Researcher: The target is a tetratricopeptide repeat group 5 domain-containing protein from an unclassified Paenibacillus, possibly just one domain of it.

Target sequence: MPHDWDKRVALLWGSADALSREELVARMERLASELPEDSPEAAFERAASLEHAGQSDLAVPLYRRALSGGLKGERRRLAVIQLASLLRGIGALPEAIALLSTEQRRGSDHLDDAVQAFLALCLADAGEERQAASIALAALAGHLPRYRHKIESSAKDLLKG

Starting minibinder, 63 residues: MRRRRFRRALEAYLEHGFETAEDFVDYLARQGLDREEAREEWLEFVDFAIDNWEEFRRLLRRR

This is the structural model for those sequences.
């Protein structure tokens, strides 16, 4: 990866509010083209810029390419969340649920709550409301100074029906 | 290097570390600069930093 590439990308994203959506996409494409054709980081940033511009149909295959190409770190988690959100919006719930379920098991970082929230939303859309509630309550419980164990236990009991 | 058009933006970034163009434009507007002019100055600064990162990094180290 070119030295400073991530920082230059961050500066460009900080300017998004001052650019037209087309200008942002064009500038991001110039930065992405500095990386190899099969770079998952380049595919992710192209996808994210296209999604920002409202071109979700073009963003979906790029998010998939980034993930299959071995995207790592925070970008990987964001790609899973963003792709699942787009898939939910078009009703592709089985794929969205599979992505989020796999990601829920992989790691722990500041985005764990987002992964669980989107999984719960997809499950609710799919008619699995008790499972959705169980996941959402378990995630909430981890932030409570009191009642944590009571709520965790009750959330788990929702699955016993 | 077109330092003249973005010197205020560079100095503001070095001092405050603005994350978005909106924060930068708000800062310069409070200093009396026209908002459209502030937006242009920020964008010129960002284009310089992106395209000339090595020189930009030298300026960061002078702080």
């Amino acid at each position: 990866m070119p030295h400073d590439w991530d920082k230059r990308v961050a500066l460009l994203w900080g300017s998004a509010d001052a650019l037209s959506r087309e200008e942002l996409v064009a500038r991001m494409e110039r930065l992405a083209s500095e990386l190899p054709e099969d770079s998952p980081e380049a595919a992710f940033e192209r996808a994210a810029s296209l999604e920002h511009a409202g071109q979700s149909d073009l963003a979906v295959p790029l998010y998939r390419r980034a993930l299959s190409g071995g995207l790592k770190g925070e970008r990987r988690r964001l790609a899973v969340i963003q792709l699942a959100s787009l898939l939910r919006g078009i009703g592709a719930l089985p794929e969205a649920i599979a992505l989020l379920s796999t990601e829920q098991r992989r790691g722990s970082d500041h985005l764990d709550d987002a992964v669980q929230a989107f999984l719960a939303l997809c499950l609710a859309d799919a008619g699995e409301e008790r499972q959705a509630a169980s996941i959402a309550l378990a995630a909430l419980a981890g932030h409570l100074p009191r009642y944590r164990h009571k709520i965790e236990s009750s959330a788990k009991d929702l699955l016993k029906g | 290097m077109r330092r003249r058009r973005f010197r205020r933006a560079l100095e503001a970034y070095l001092e405050h570390g603005f994350e978005t163009a909106e924060d930068f434009v708000d800062y310069l507007a409070r200093q009396g600069l026209d908002r459209e002019e502030a937006r242009e100055e920020w964008l010129e600064f960002v284009d310089f930093a992106i395209d000339n990162w090595e020189e930009f990094r030298r300026l960061l180290r002078r702080r």

How does the starting design sit?

Modeller: All structures and binding outcomes here are computational estimates, and none has been measured. The binder's third helix lies along a largely helical patch of the target. Binder Val46 meets target Leu11, Leu43 covers Ala18 and Leu19, and Ile50 rests against Arg8, Leu12 and Leu31. Binder Trp42 hydrogen-bonds to target Ser15, and Asp47 forms a salt bridge with Arg27. At one end, binder Trp53 lies across target Asp4, Lys7, Arg8 and Leu11. At the other, binder Ala21 and target Gly14 share a backbone hydrogen bond.

Researcher: Binder Glu19, in a loop, grazes target Gly14, while Val46 sits against Leu11. What's the likely effect of Glu19Asp with Val46Ile?

Modeller: Likely a loss in binding, so the starting design remains the current lead. The variant cannot be placed reliably on the target, which leaves no contacts to explain the loss or assign it to either replacement.

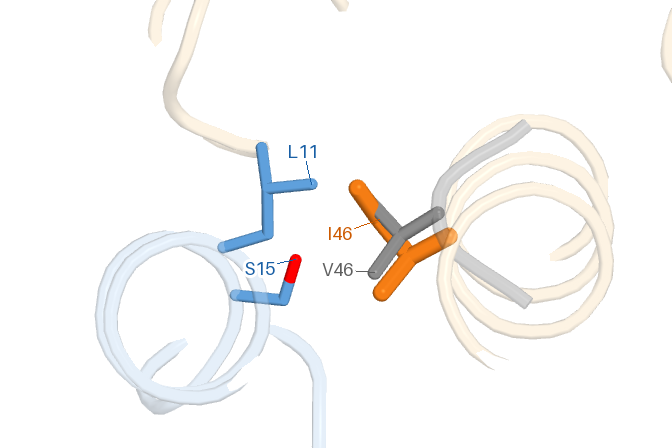
Val46Ile near target Leu11 and Ser15, with the old side chain gray, the new one orange and target residues blue, as in all the close-ups. Throughout, dashed lines are the polar contacts of just the one model drawn; the description keeps to bonds found in a majority of the models.

Researcher: Binder Ala12, in the first helix, has no stable target contact, and Leu43 covers target Ala18 and Leu19. With Ala12Leu and Leu43Val, is binding predicted to be tighter?

Modeller: Yes, tighter, and both are carried forward. Val43 keeps the same partners, while Leu12 makes no lasting contact. Binder Trp42 now also presses against target Ser15, and Tyr13 loosens its contact with Leu11. The smaller valine may let the helix settle better, though Leu12 could contribute through the binder's own fold.

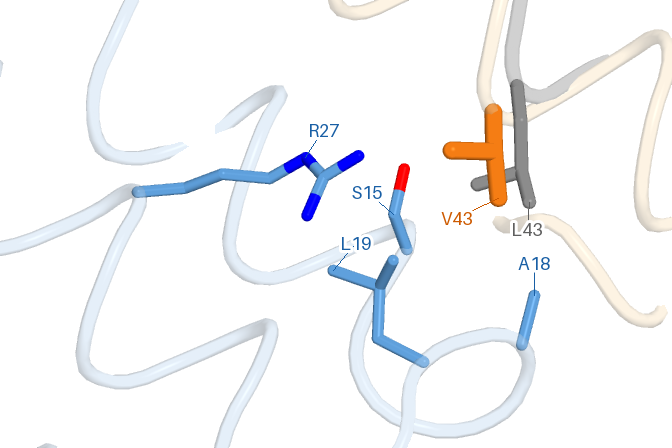
Leu43Val beside target Ser15, Ala18, Leu19 and Arg27.

Researcher: Binder Thr20, in the loop, only brushes target Gly14. What does Thr20Asn do to affinity?

Modeller: It raises the predicted affinity and joins the current lead. Asn20 rests properly against Gly14. Glycine leaves the target's backbone exposed, and asparagine's slightly longer polar side chain plausibly fits that surface better.

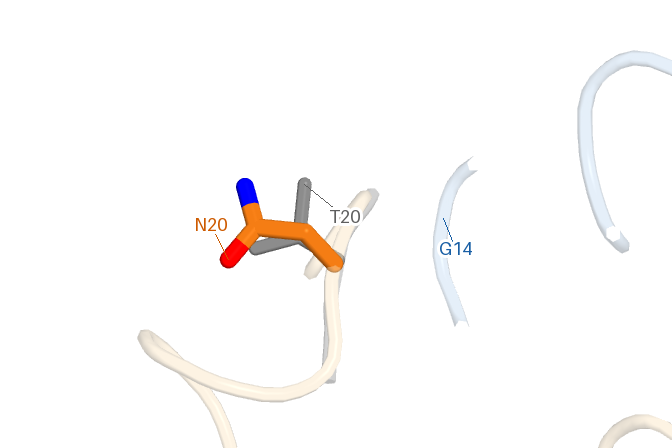
Thr20Asn next to target Gly14.

Researcher: Binder Asn20 now leans on target Gly14, and Val46 on Leu11. Any binding penalty from Asn20Ala with Val46Ile?

Modeller: Yes, a predicted penalty, so neither stays. Ala20 loses hold of the target, and the pose shifts. Ile46 meets target Ser15 and Leu19, and binder Phe18 comes against Leu11, Gly14 and Ser15. Binder Ala21 loses its hydrogen bond, Glu22 moves away from Asp17, and Arg39 leaves Ala18. The new packing apparently cannot make up for the lost anchoring, though either replacement could cause the shift.

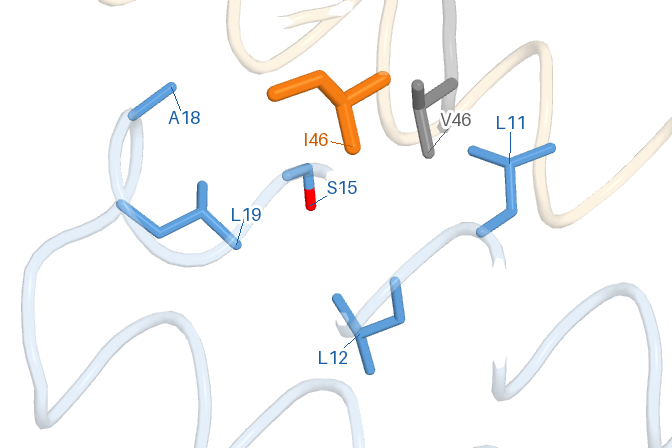
Val46Ile among target Leu11, Leu12, Ser15, Ala18 and Leu19.

Researcher: Binder Ile50 touches target Leu12 and Leu31 and has a backbone hydrogen bond with Arg8. Trp53, in the fourth helix, covers His3, Asp4, Lys7 and Arg8 and hydrogen-bonds to Asp4. Does Ile50Leu with Trp53Ser strengthen binding?

Modeller: No, predicted binding gets much weaker, and both are dropped. Leu50 meets Arg27 and Leu31, losing Leu12 and the hydrogen bond, while Ser53 only skims Asp4 and Arg8. Neighbouring contacts rearrange too. Serine cannot supply a broad ring for the long stems of lysine and arginine to lie against, which probably matters, but Leu50 may share the blame.

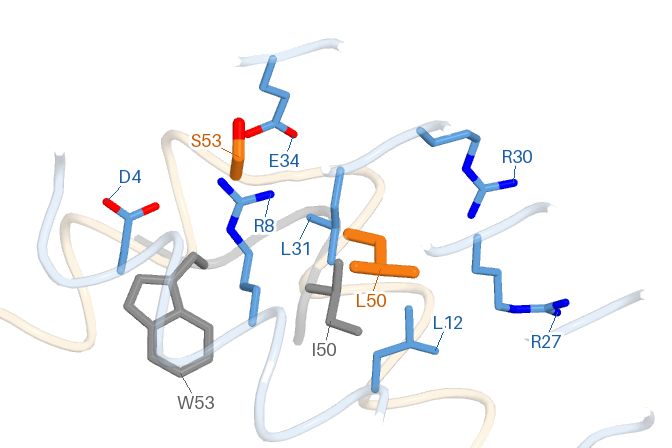
Ile50Leu and Trp53Ser with target residues including Asp4, Arg8, Leu12, Arg27 and Leu31.

Researcher: Binder Tyr13 has just a glancing contact with target Leu11, and Arg39, in the third helix, lies against Ala18. What's the likely effect of Tyr13Phe with Arg39Lys?

Modeller: Likely a large loss, so the current lead stands. Phe13 has no stable target contact, and Lys39 still reaches Ala18. Such small contact changes don't explain the result.

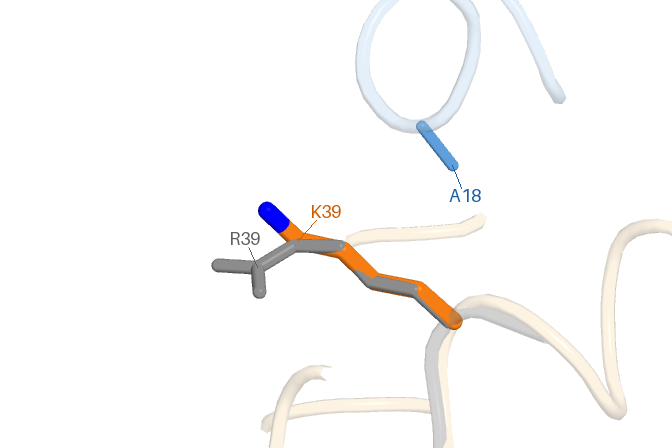
Arg39Lys beside target Ala18.

Researcher: Binder Val43 covers target Ala18 and Leu19, and Asp47 pairs with Arg27. Would Val43Phe with Asp47Glu bind more tightly than the current lead?

Modeller: No, it is predicted to bind far less tightly and is set aside. No dependable pose emerges. A phenyl ring may crowd a spot that suits valine, or glutamate's extra length may misplace the charge.

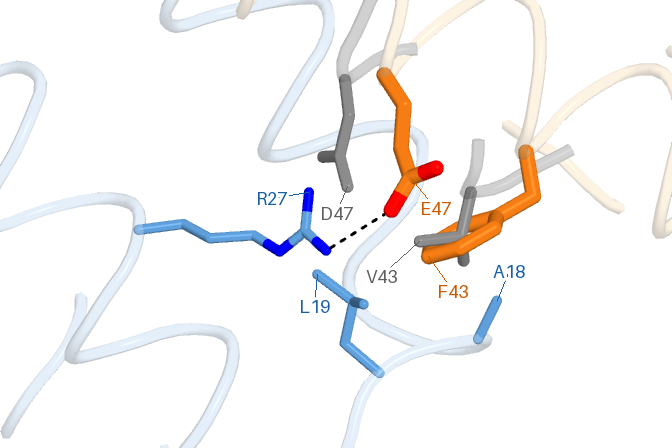
Val43Phe and Asp47Glu near target Ala18, Leu19 and Arg27.

Researcher: Binder Glu22, in the second helix, sits near target Asp17, another negative charge. What does Glu22Ala do to affinity?

Modeller: It lowers the computed affinity, so Glu22 stays. Ala22 makes no lasting target contact. Removing the like charge is not enough to help, perhaps because a long side chain offers something here that alanine cannot.

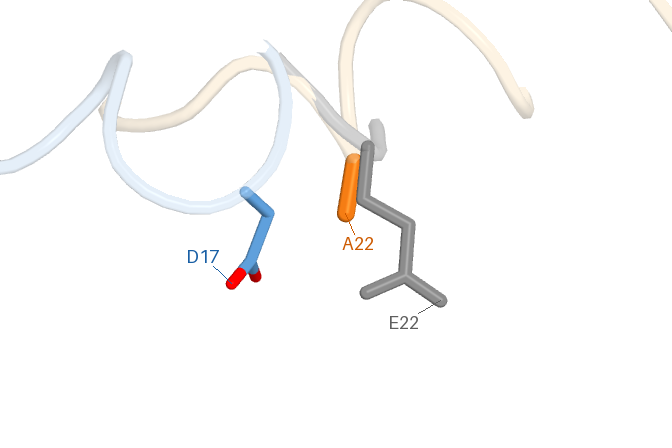
Glu22Ala opposite target Asp17.

Researcher: Binder Ala21 bonds backbone to backbone with target Gly14, and Ile50 engages Arg8, Leu12 and Leu31. Any penalty from Ala21Arg with Ile50Leu?

Modeller: Yes, a heavy predicted penalty, and neither is kept. The binder's placement becomes uncertain. Arginine may be too bulky where the backbones approach so closely, but Ile50Leu has now featured in two large losses and is also suspect.

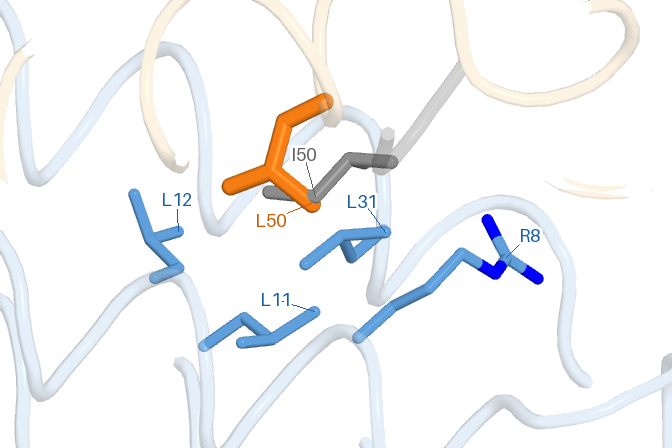
Ile50Leu among target Arg8, Leu11, Leu12 and Leu31.

Researcher: Binder Glu22 is still near target Asp17, and Arg57, in the fourth helix, forms a salt bridge with Asp4. Does Glu22Lys with Arg57Glu strengthen binding?

Modeller: Yes, it strengthens predicted binding, and both enter the current lead. Lys22 lightly touches Asp17, while Glu57 trades the salt bridge for a like charge near Asp4. Lysine stays long and complements Asp17, which might outweigh that cost, but the replacements can't be credited separately.

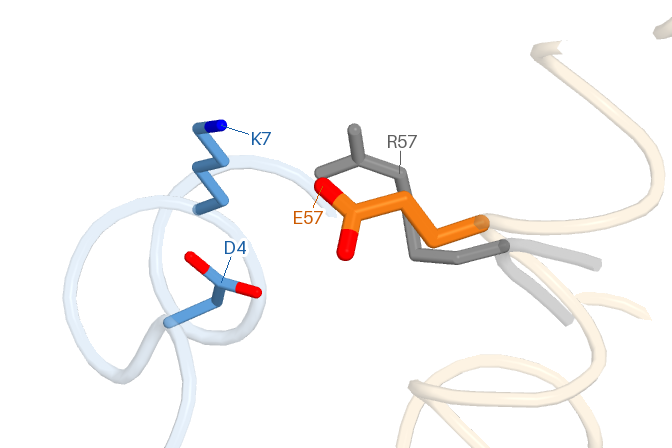
Arg57Glu near target Asp4 and Lys7.

Researcher: Binder Trp42 presses on target Ser15 and hydrogen-bonds to it. What's the likely effect of Trp42Tyr?

Modeller: Likely a large loss, so tryptophan stays. Tyr42 keeps both interactions and adds Ala18, and binder Arg39 gains a salt bridge with target Glu23. Yet binder Asn20 leaves Gly14, Val46 leaves Leu11, and Trp53 loses its hydrogen bond to Asp4. Tryptophan's shape seems to position the whole interface in a way tyrosine's does not.

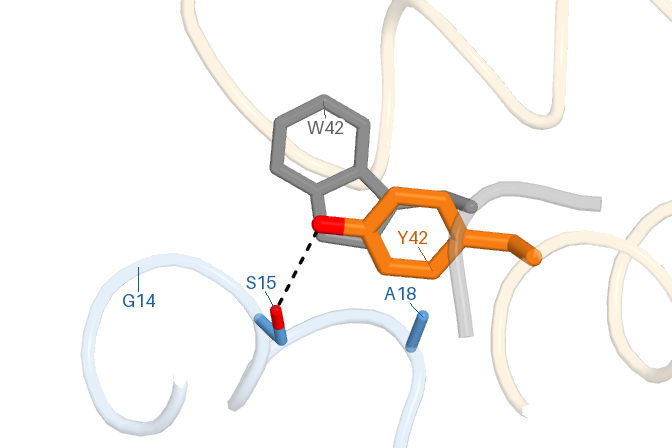
Trp42Tyr beside target Gly14, Ser15 and Ala18.

Researcher: Binder Glu54 skims target His3, and Glu57 lies near Asp4. With Glu54Tyr and Glu57Tyr, is binding tighter than the current lead's?

Modeller: No, it is expected to be far looser, and both are discarded. There is no trustworthy pose to read. Large aromatic rings may suit this charged edge poorly, but that is conjecture.

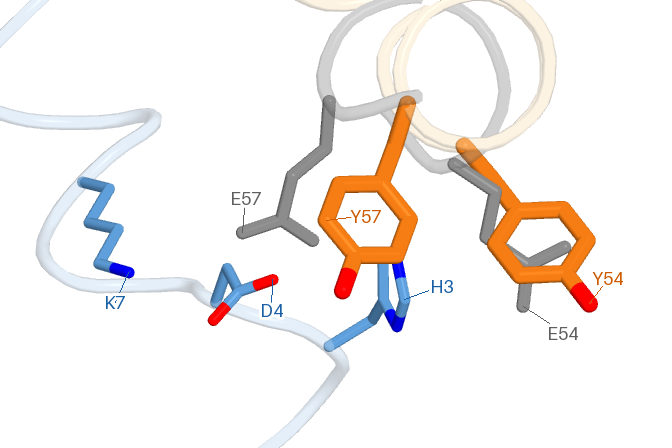
Glu54Tyr and Glu57Tyr near target His3, Asp4 and Lys7, with the variant laid onto the earlier design's pose.

Researcher: Binder Val43 lies over target Ala18 and Leu19, and Val46 against Leu11. What do Val43Phe and Val46Lys together do to affinity?

Modeller: They sharply lower predicted affinity, so both valines remain. Again the binder finds no convincing position. Lysine would bring a charge into a hydrophobic patch, and phenylalanine may crowd its neighbours; either could be responsible.

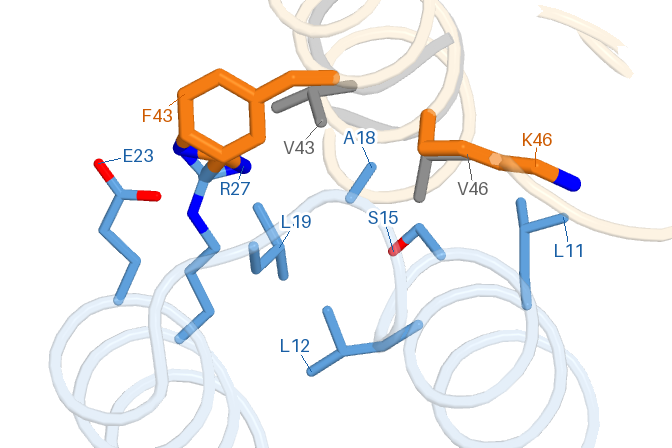
Val43Phe and Val46Lys with target residues including Leu11, Leu12, Ala18 and Leu19.

Researcher: Binder Ala21 has its backbone bond with target Gly14, and Asp47 its salt bridge with Arg27. Any penalty from Ala21His with Asp47Trp?

Modeller: Yes, a modelled penalty, leaving the current lead unchanged. His21 touches Asp17 and Ala18 but loses the backbone bond. Trp47 lies against Arg27, whose salt bridge passes to binder Asp51, and Trp42 packs less against Ser15. Added bulk seems a poor trade for the original polar contacts.

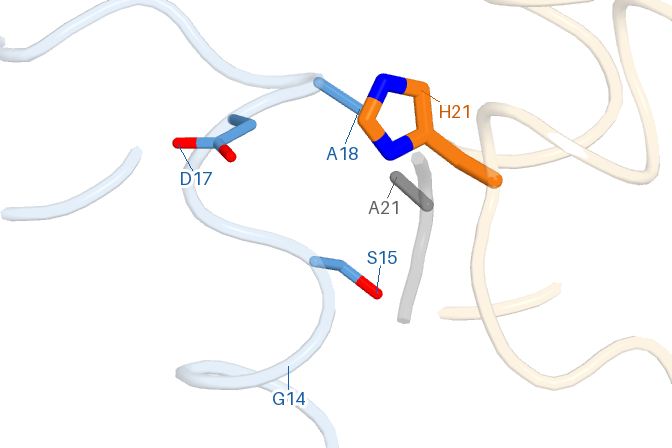
Ala21His near target Gly14, Ser15, Asp17 and Ala18.

Researcher: Binder Arg39 rests on target Ala18, and Val46 on Leu11. Does Arg39Lys with Val46Met strengthen binding?

Modeller: Yes, predicted binding strengthens, and both are carried forward. Lys39 keeps Ala18, while Met46 spreads across Leu11, Leu12, Ser15 and Leu19. Binder Ala21 also gains contact with Ser15. Methionine's flexible, unbranched chain plausibly fills space that valine cannot reach. The contacts point to Met46, though it isn't tested alone.

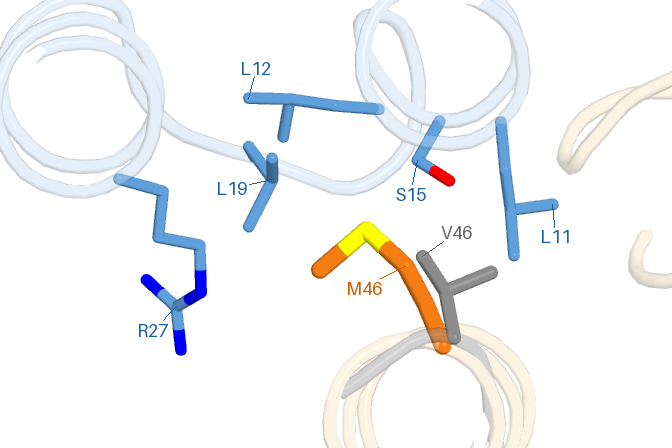
Val46Met among target Leu11, Leu12, Ser15, Leu19 and Arg27.

Researcher: Binder Ala21 now touches target Ser15 as well as bonding to Gly14, and Val43 covers Ala18 and Leu19. What's the likely effect of Ala21Gly with Val43Leu?

Modeller: Likely a large loss, so neither is adopted. Gly21 keeps the backbone bond but loses Ser15. Leu43 has valine's partners, yet binder Met46 leaves Leu19 and Ile50 stops packing against Arg8. Glycine may loosen the second helix, and leucine may crowd the methionine.

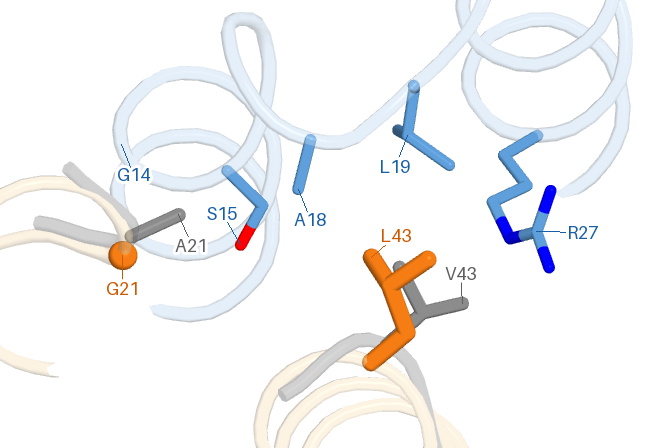
Ala21Gly and Val43Leu near target Gly14, Ser15, Ala18, Leu19 and Arg27.

Researcher: Which design is best overall?

Modeller: The current lead, carrying Ala12Leu, Thr20Asn, Glu22Lys, Arg39Lys, Leu43Val, Val46Met and Arg57Glu. It is predicted to bind far better than the start, with a confidently modelled interface in which binder Lys22 rests against target Asp17 and Glu57 forms a salt bridge with Lys7.

Its sequence: MRRRRFRRALELYLEHGFENAKDFVDYLARQGLDREEAKEEWVEFMDFAIDNWEEFERLLRRR

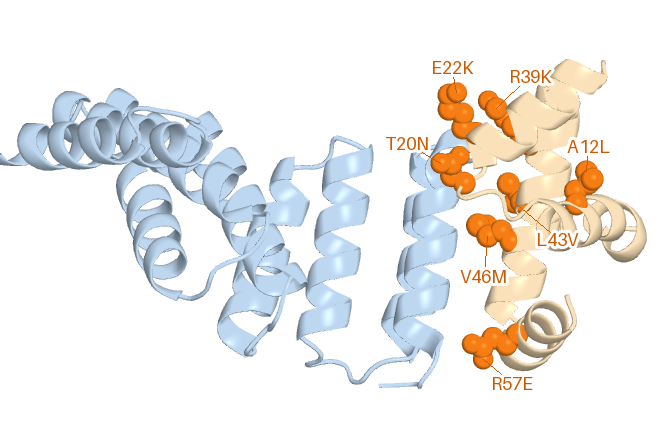
The whole final complex, with the target pale blue, the binder pale orange and side chains that differ from the start as orange spheres.

Researcher: What does this target want from a binder?

Modeller: The predictions favor a closely fitted hydrophobic centre: flexible methionine at binder position 46 against the target's leucines, compact valine at 43 over Ala18 and Leu19, and isoleucine at 50 by Leu12 and Leu31. They favor tryptophan at 42 on Ser15 and at 53 across Lys7 and Arg8. Near target Gly14, they favor asparagine at 20 and alanine at 21, which keeps the backbone bond while touching Ser15. Around the rim, the best design places Lys22 by target Asp17, Asp47 by Arg27 and Glu57 by Lys7.

They disfavor tyrosine at 42 and alanine at 22, each tested alone. The other warnings come from paired replacements and are less certain: avoid bulk or glycine at 21, larger residues at 43, isoleucine or lysine at 46, longer or bulkier residues at 47, leucine at 50, serine at 53, and tyrosines at 54 and 57.